# Antibody variants against a YwpF-like protein

The target is a YwpF-like protein from Staphylococcaceae.

Target sequence: MKSFKVVELKLEHENNFIILDLIDGIIINKEKQEDPWLVEISTSTDFKDILQDHVGTEMEMLVTITRHSNEPARFKGVFNEMNEIDNALSLIFNGKIIVQGPHYAEDLLSHLLDEGYEQEKLLNEFKAMMESKAEIKTSDD

Starting antibody Fv, numbered sequentially along each chain: VH: QVQLQESGPGLVKPSQTLSLTCSFSGFSLSTSDIKVGWIRQPSGKGLEWLAYINIADITNYNPSLKSRLTISKDTSKNQVSLKITSVTAADTAVYFCARIKSLKFDYWGQGTLVTVSS VL: DIQMTQSTSSLSASVGDRVTITCRASQRGFMLLAWYQQKPGKAVKLLIYYSSKLESGVPSRFSGSGSGTDYTLTISSLQQEDFATYFCQQSNIKPYTFGQGTKLEIK

All structures and binding effects described here are predictions, and none has been measured.

## Light and heavy loops at the target helix

The first variant combines light p.Leu32Trp and light p.Tyr50Gly. Against the starting design, our initial template, it is predicted to bind far more weakly. In the template, light Leu32 in CDR-L1 rests on target Ile50, and light Tyr50 in CDR-L2 covers target Asp49 and Ile50, both helical residues. The variant yields no reliable bound structure. Tryptophan may crowd the helix while glycine leaves a gap, but the two effects cannot be separated.

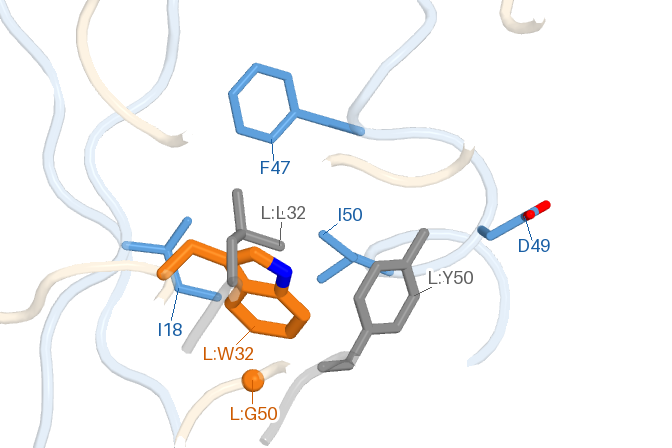
Light p.Leu32Trp and p.Tyr50Gly, with old side chains gray, new ones orange, and target Ile18, Phe47, Asp49 and Ile50 blue. Dashes in these pictures mark polar contacts in a single prediction; the text goes by what most predictions agree on, which may be fewer bonds.

Variant light p.Leu32Tyr behaves in the model as a severely compromised binder. Where leucine meets target Ile50 in the template, tyrosine leaves the complex without a dependable arrangement. This mutation stands alone, suggesting that the site has little room for a large aromatic ring.

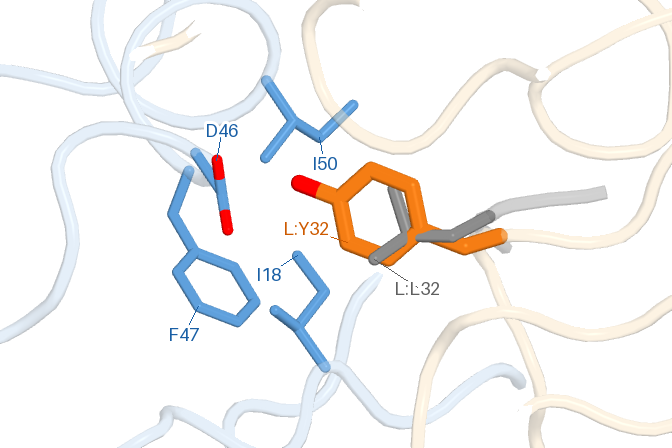
Light p.Leu32Tyr beside target Ile18, Asp46, Phe47 and Ile50.

It seems that the variant with heavy p.Asp33Glu and heavy p.Leu103Val binds, as modelled, much less strongly than the template. Heavy Asp33 in CDR-H1 normally lies against target Thr45, and heavy Leu103 in CDR-H3 against target Asp46 and Phe47. The variant cannot be placed with confidence. Both mutations preserve chemical class, so length or branching probably matters at one or both sites.

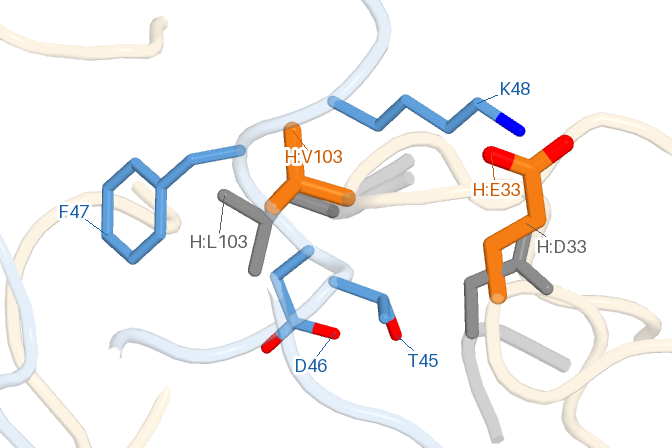
Heavy p.Asp33Glu and p.Leu103Val near target Thr45, Asp46 and Phe47.

## The light chain beside the target strand

The next mutation is light p.Phe30Ile, in CDR-L1, and the computed verdict is stabilizing for binding. Phenylalanine only grazes target Asn16 and Phe17, whereas isoleucine settles against Phe17. Light Met31 also gains packing with target Phe17 and Ile50, and light Asn92 with target Phe17. The smaller side chain may let the loop sit closer to the strand. This variant becomes the template.

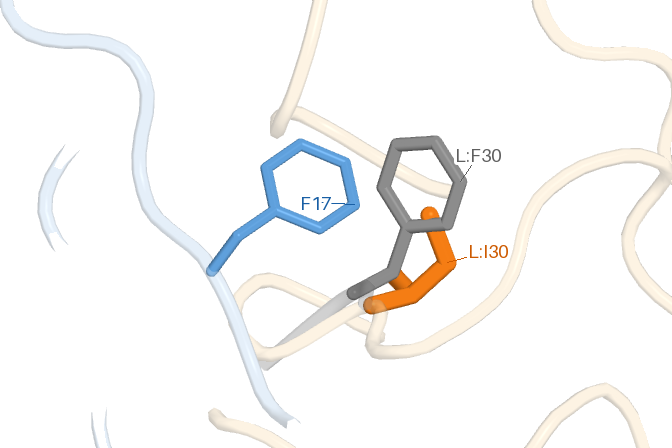
Light p.Phe30Ile at target Phe17, with the old binder overlaid on the new pose.

Now set light p.Ser51Val, in CDR-L2, against the template: the variant is predicted to bind tighter. Serine has no persistent target contact, and valine merely brushes target Asn16. Elsewhere, heavy Ser32 gains a hydrogen bond to target Thr45, while light Asn92 loses its packing with target Phe17. These small shifts do not clearly explain the gain. The mutation joins light Ile30 in the template.

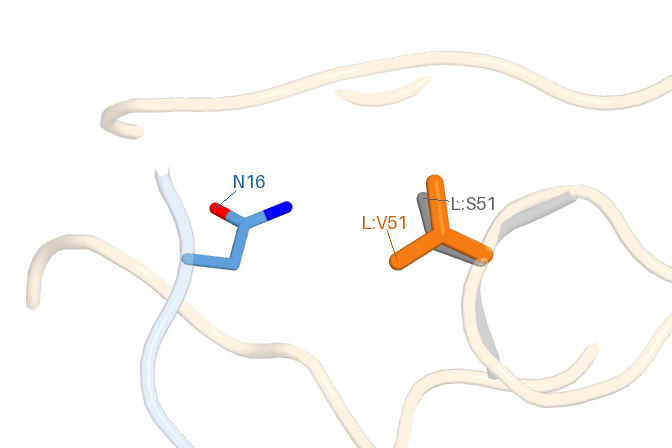
Light p.Ser51Val near target Asn16, with the old binder overlaid on the new pose.

## Around target Asp49 and Ile50

Variant heavy p.Ser102Arg, in CDR-H3, is modelled as a compromised binder. Serine touches target Asp49 and hydrogen-bonds to it. Arginine forms a salt bridge with that residue and also reaches target Asp46, and light Asn92 regains target Phe17. However, heavy Ser32 loses its contacts with target Thr45 and Asn87. The long side chain may displace the neighbouring loop, costing more than the charge pair returns.

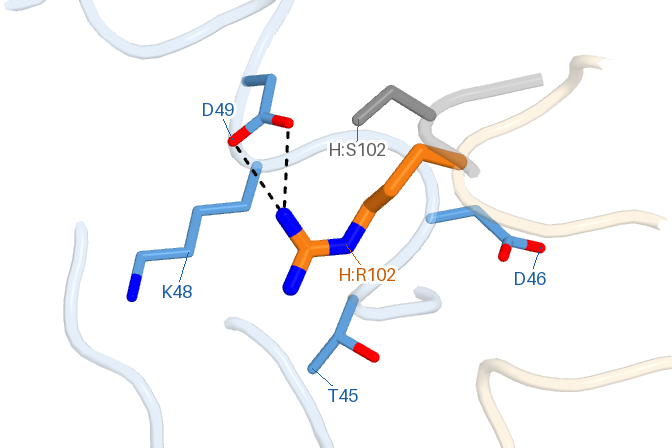
Heavy p.Ser102Arg with target Thr45, Asp46, Lys48 and Asp49.

The light p.Tyr50Ile variant appears, by prediction, to bind much less strongly than the template. Tyrosine here rests on target Ile50, and isoleucine contacts both target Asp49 and Ile50. The contacts alone do not explain the loss, although a broad ring may cover the helix better than a branched chain.

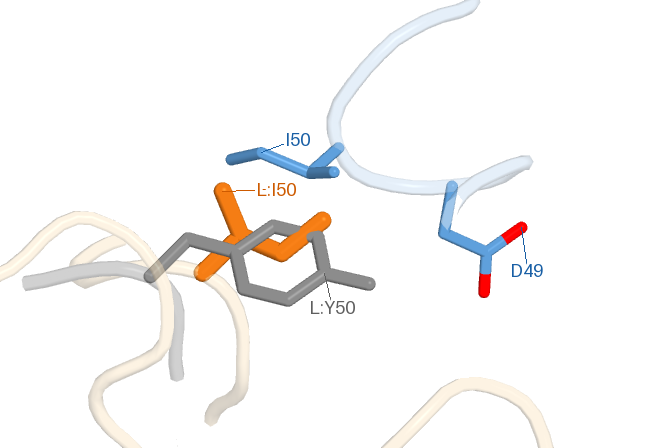
Light p.Tyr50Ile beside target Asp49 and Ile50.

## The light loops across strand and helix

For light p.Met31Ser, in CDR-L1, the computed verdict is strongly destabilizing for binding. Methionine lies against target His13, Asn16 and Ile18, and its backbone hydrogen-bonds to that of target Phe17. With serine, no trustworthy complex emerges. Serine could make the same backbone bond, so the missing hydrophobic side chain is the likely cause.

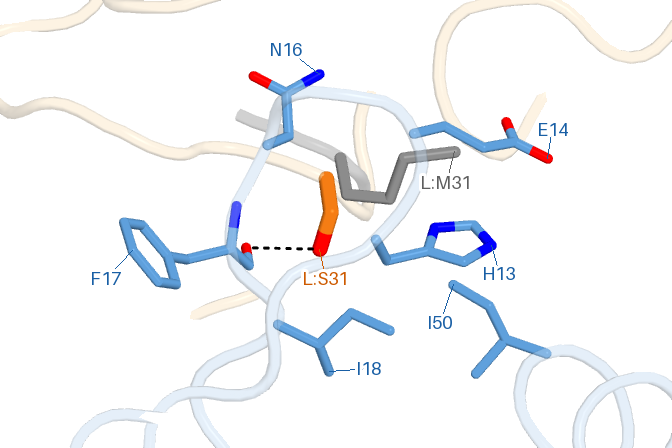
Light p.Met31Ser among target His13, Asn16, Phe17 and Ile18.

Compare light p.Ile93Tyr, in CDR-L3, with the template: the variant is expected to bind more weakly. Both side chains lean on target Ile19, so the contacts offer no explanation, and isoleucine stays.

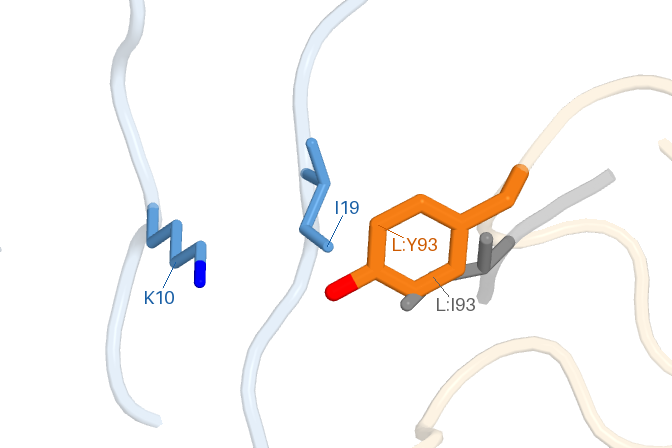
Light p.Ile93Tyr near target Lys10 and Ile19.

Variant light p.Tyr50Val behaves in the model as a much poorer binder. Valine keeps tyrosine's contact with target Ile50, while heavy Ser32 loses target Asn87. Since isoleucine and valine both fare badly here, hydrophobicity alone seems insufficient, and tyrosine's reach or flat shape may matter.

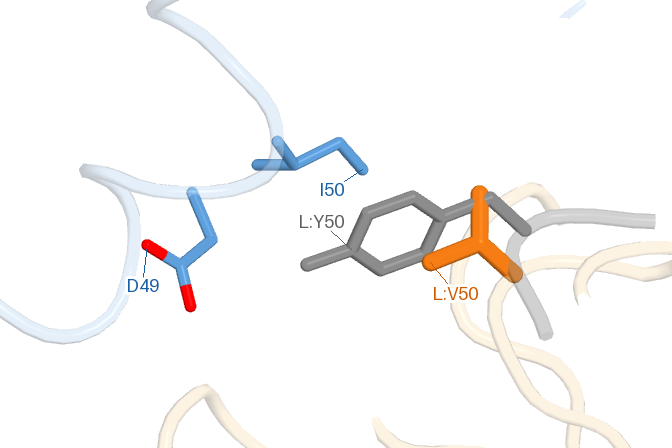
Light p.Tyr50Val beside target Asp49 and Ile50.

The variant with light p.Ile30His and light p.Met31Trp is predicted to bind more strongly than the template. Light Ile30 by now only skims target Asn16 and Phe17, whereas histidine makes a backbone hydrogen bond to Asn16. Tryptophan keeps methionine's contacts, including the backbone bond, and adds packing with target Phe17, Ile50, Leu51, His54 and Met59. Light Gly68 in the framework gains a backbone hydrogen bond to target Asn16. Meanwhile, heavy Ser32 loses target Asn87, and light Lys94 loses its salt bridge to target Asp21.

The large indole ring plausibly fills the space between the target's strands and helix, but neither mutation is tested alone. Both enter the template.

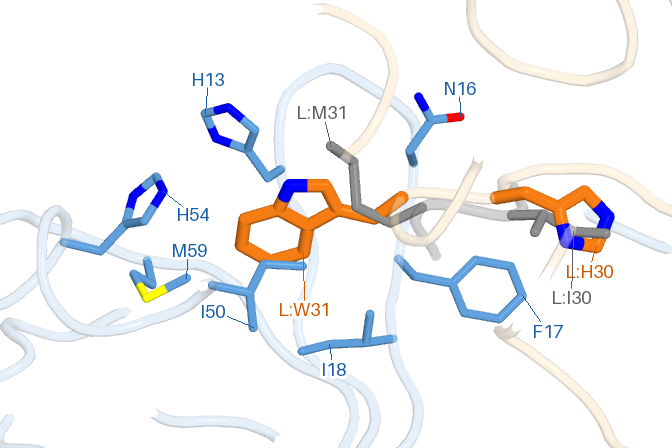
Light p.Ile30His and p.Met31Trp with target His13, Asn16, Phe17, Ile18, Ile50, His54 and Met59.

Next come light p.Arg28Tyr and light p.Val51Thr, together computed to be strongly destabilizing for binding. Light Arg28 in CDR-L1 has glancing contacts with target Asn15, Phe17, Glu125 and Ala128, while tyrosine settles on Ala128. Threonine, like valine, just brushes target Asn16. The light Lys94 salt bridge returns, but light Gly29, His30 and Trp31 lose their backbone hydrogen bonds with target Asn16 and Phe17. One or both mutations may pull CDR-L1 out of alignment with the strand.

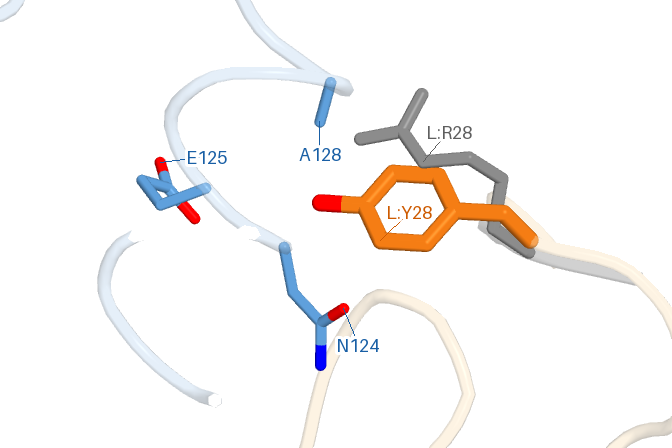
Light p.Arg28Tyr near target Asn124, Glu125 and Ala128, with the old binder overlaid on the new pose.

## CDR-H3 and CDR-L1

Take heavy p.Ser102Gly versus the template: predicted binding is far weaker. Glycine gives up serine's hydrogen bond and packing with target Asp49, and scarcely reaches target Asp46. Although the light Lys94 salt bridge returns, light Gly29 and His30 lose their bonds to the strand, and light Trp31 loses target His13. Removing the hydroxyl and loosening the backbone may shift the whole antibody.

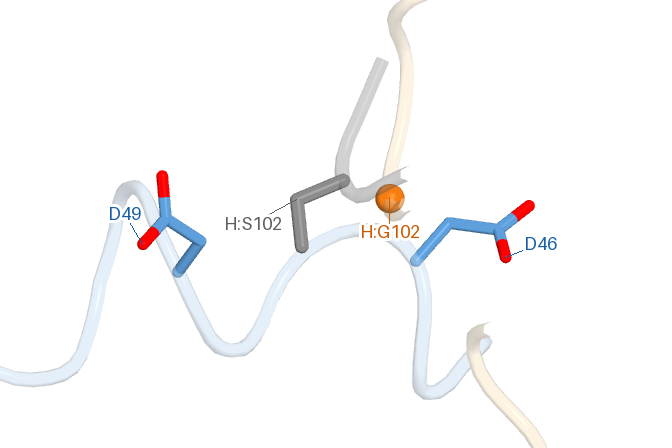
Heavy p.Ser102Gly beside target Asp46 and Asp49.

The variant with heavy p.Leu103Phe and light p.Trp31Ser is modelled as a severely compromised binder. Phenylalanine retains leucine's contacts with target Asp46 and Phe47. Serine hydrogen-bonds to the backbone of target Phe17 but replaces none of tryptophan's packing, and light Gly29, His30 and Gly66 lose their bonds to the strand. Loss of the indole is a plausible cause, though the heavy mutation may contribute.

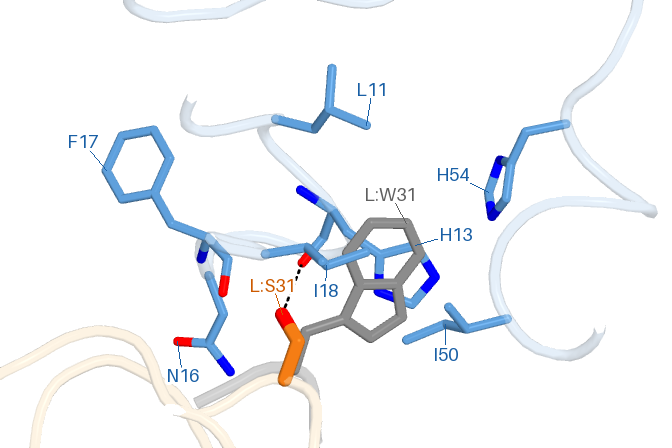
Light p.Trp31Ser among target His13, Asn16, Phe17, Ile18, Ile50 and His54.

It seems that pairing light p.Trp31Ser with light p.Leu33Ile gives much lower predicted affinity than the template's. Neither residue at light position 33 contacts the target steadily. Serine hydrogen-bonds to the backbones of target His13 and Phe17 and touches Ile18, but lacks tryptophan's reach to the helix. Heavy Ser32 regains target Asn87, and the light Lys94 salt bridge returns. These contacts apparently cannot replace hydrophobic bulk, although an indirect effect of light Ile33 remains possible.

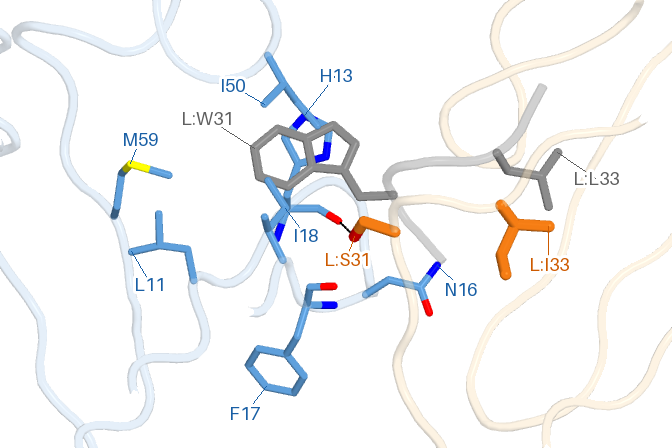
Light p.Trp31Ser and p.Leu33Ile with target His13, Phe17, Ile18, Ile50 and Met59.

## Around target Phe17

For light p.Asn92Met, in CDR-L3, the computed verdict is strongly destabilizing for binding. Asparagine hydrogen-bonds to the backbone of target Phe17, whereas the methionine variant has no convincing bound structure. Methionine is longer and lacks the amide, so it may crowd the strand and leave a backbone group unpaired.

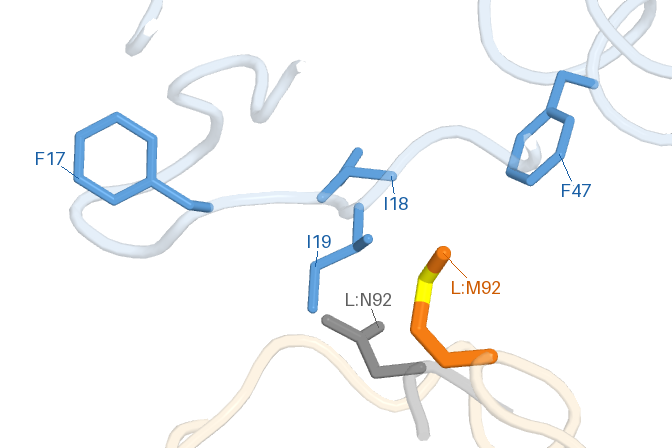
Light p.Asn92Met near target Phe17, Ile18, Ile19 and Phe47.

Set light p.Arg28Pro against the template: the two are predicted to bind about equally. Of arginine's faint contacts, proline keeps only target Phe17, while light Tyr71 gains packing with target Asn16. The arginine side chain probably contributes little. The template stays unchanged.

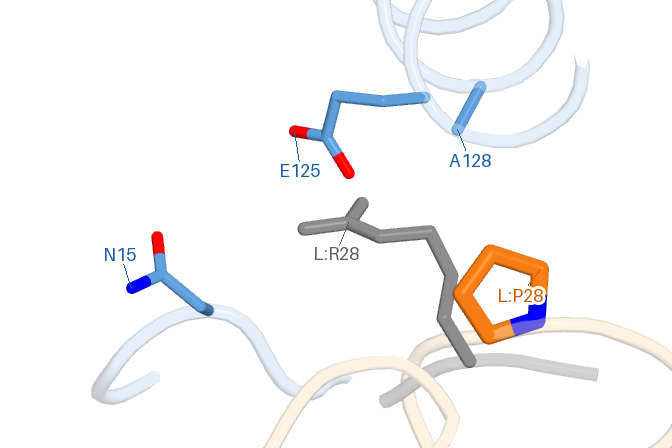
Light p.Arg28Pro near target Asn15, Glu125 and Ala128.

## The whole interface

The best design carries light p.Phe30His, p.Met31Trp and p.Ser51Val relative to the start, and is predicted to bind far better than that design.

Its sequence: VH: QVQLQESGPGLVKPSQTLSLTCSFSGFSLSTSDIKVGWIRQPSGKGLEWLAYINIADITNYNPSLKSRLTISKDTSKNQVSLKITSVTAADTAVYFCARIKSLKFDYWGQGTLVTVSS VL: DIQMTQSTSSLSASVGDRVTITCRASQRGHWLLAWYQQKPGKAVKLLIYYVSKLESGVPSRFSGSGSGTDYTLTISSLQQEDFATYFCQQSNIKPYTFGQGTKLEIK

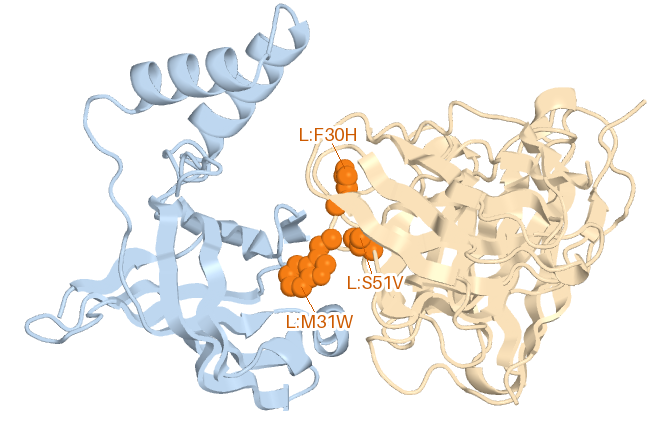
The final complex, with the target pale blue, the binder pale orange and side chains that differ from the start as orange spheres.

The predictions favor a binder that holds the target's strand and helix together. Light position 31 is best served by a large hydrophobic side chain spanning both, with tryptophan alongside light His30 the best combination tried. Around it, light Gly29, Trp31 and Asn92 hydrogen-bond to the backbone of target Phe17, while light His30 and framework residues Gly66, Gly68 and Tyr71 bond to target Asn16. Valine is preferred to serine at light 51, for unclear reasons.

On the helix, the models favor leucine at light 32 and tyrosine at light 50 over target Ile50, and a small hydrogen-bonding serine at heavy 102 facing target Asp49. Heavy Leu103 covers target Asp46 and Phe47, and heavy Ser32 and Asp33 meet target Thr45. Heavy Lys35 and light Lys53 pair with target Asp46 and Asp53 respectively, though neither lysine is varied.

The predictions argue against serine at light 31, tyrosine at light 32 or 93, branched aliphatic residues at light 50, methionine at light 92, and arginine or glycine at heavy 102. An added salt bridge repeatedly fails to rescue predicted binding when other contacts slip, so close packing and intact backbone hydrogen bonds come first.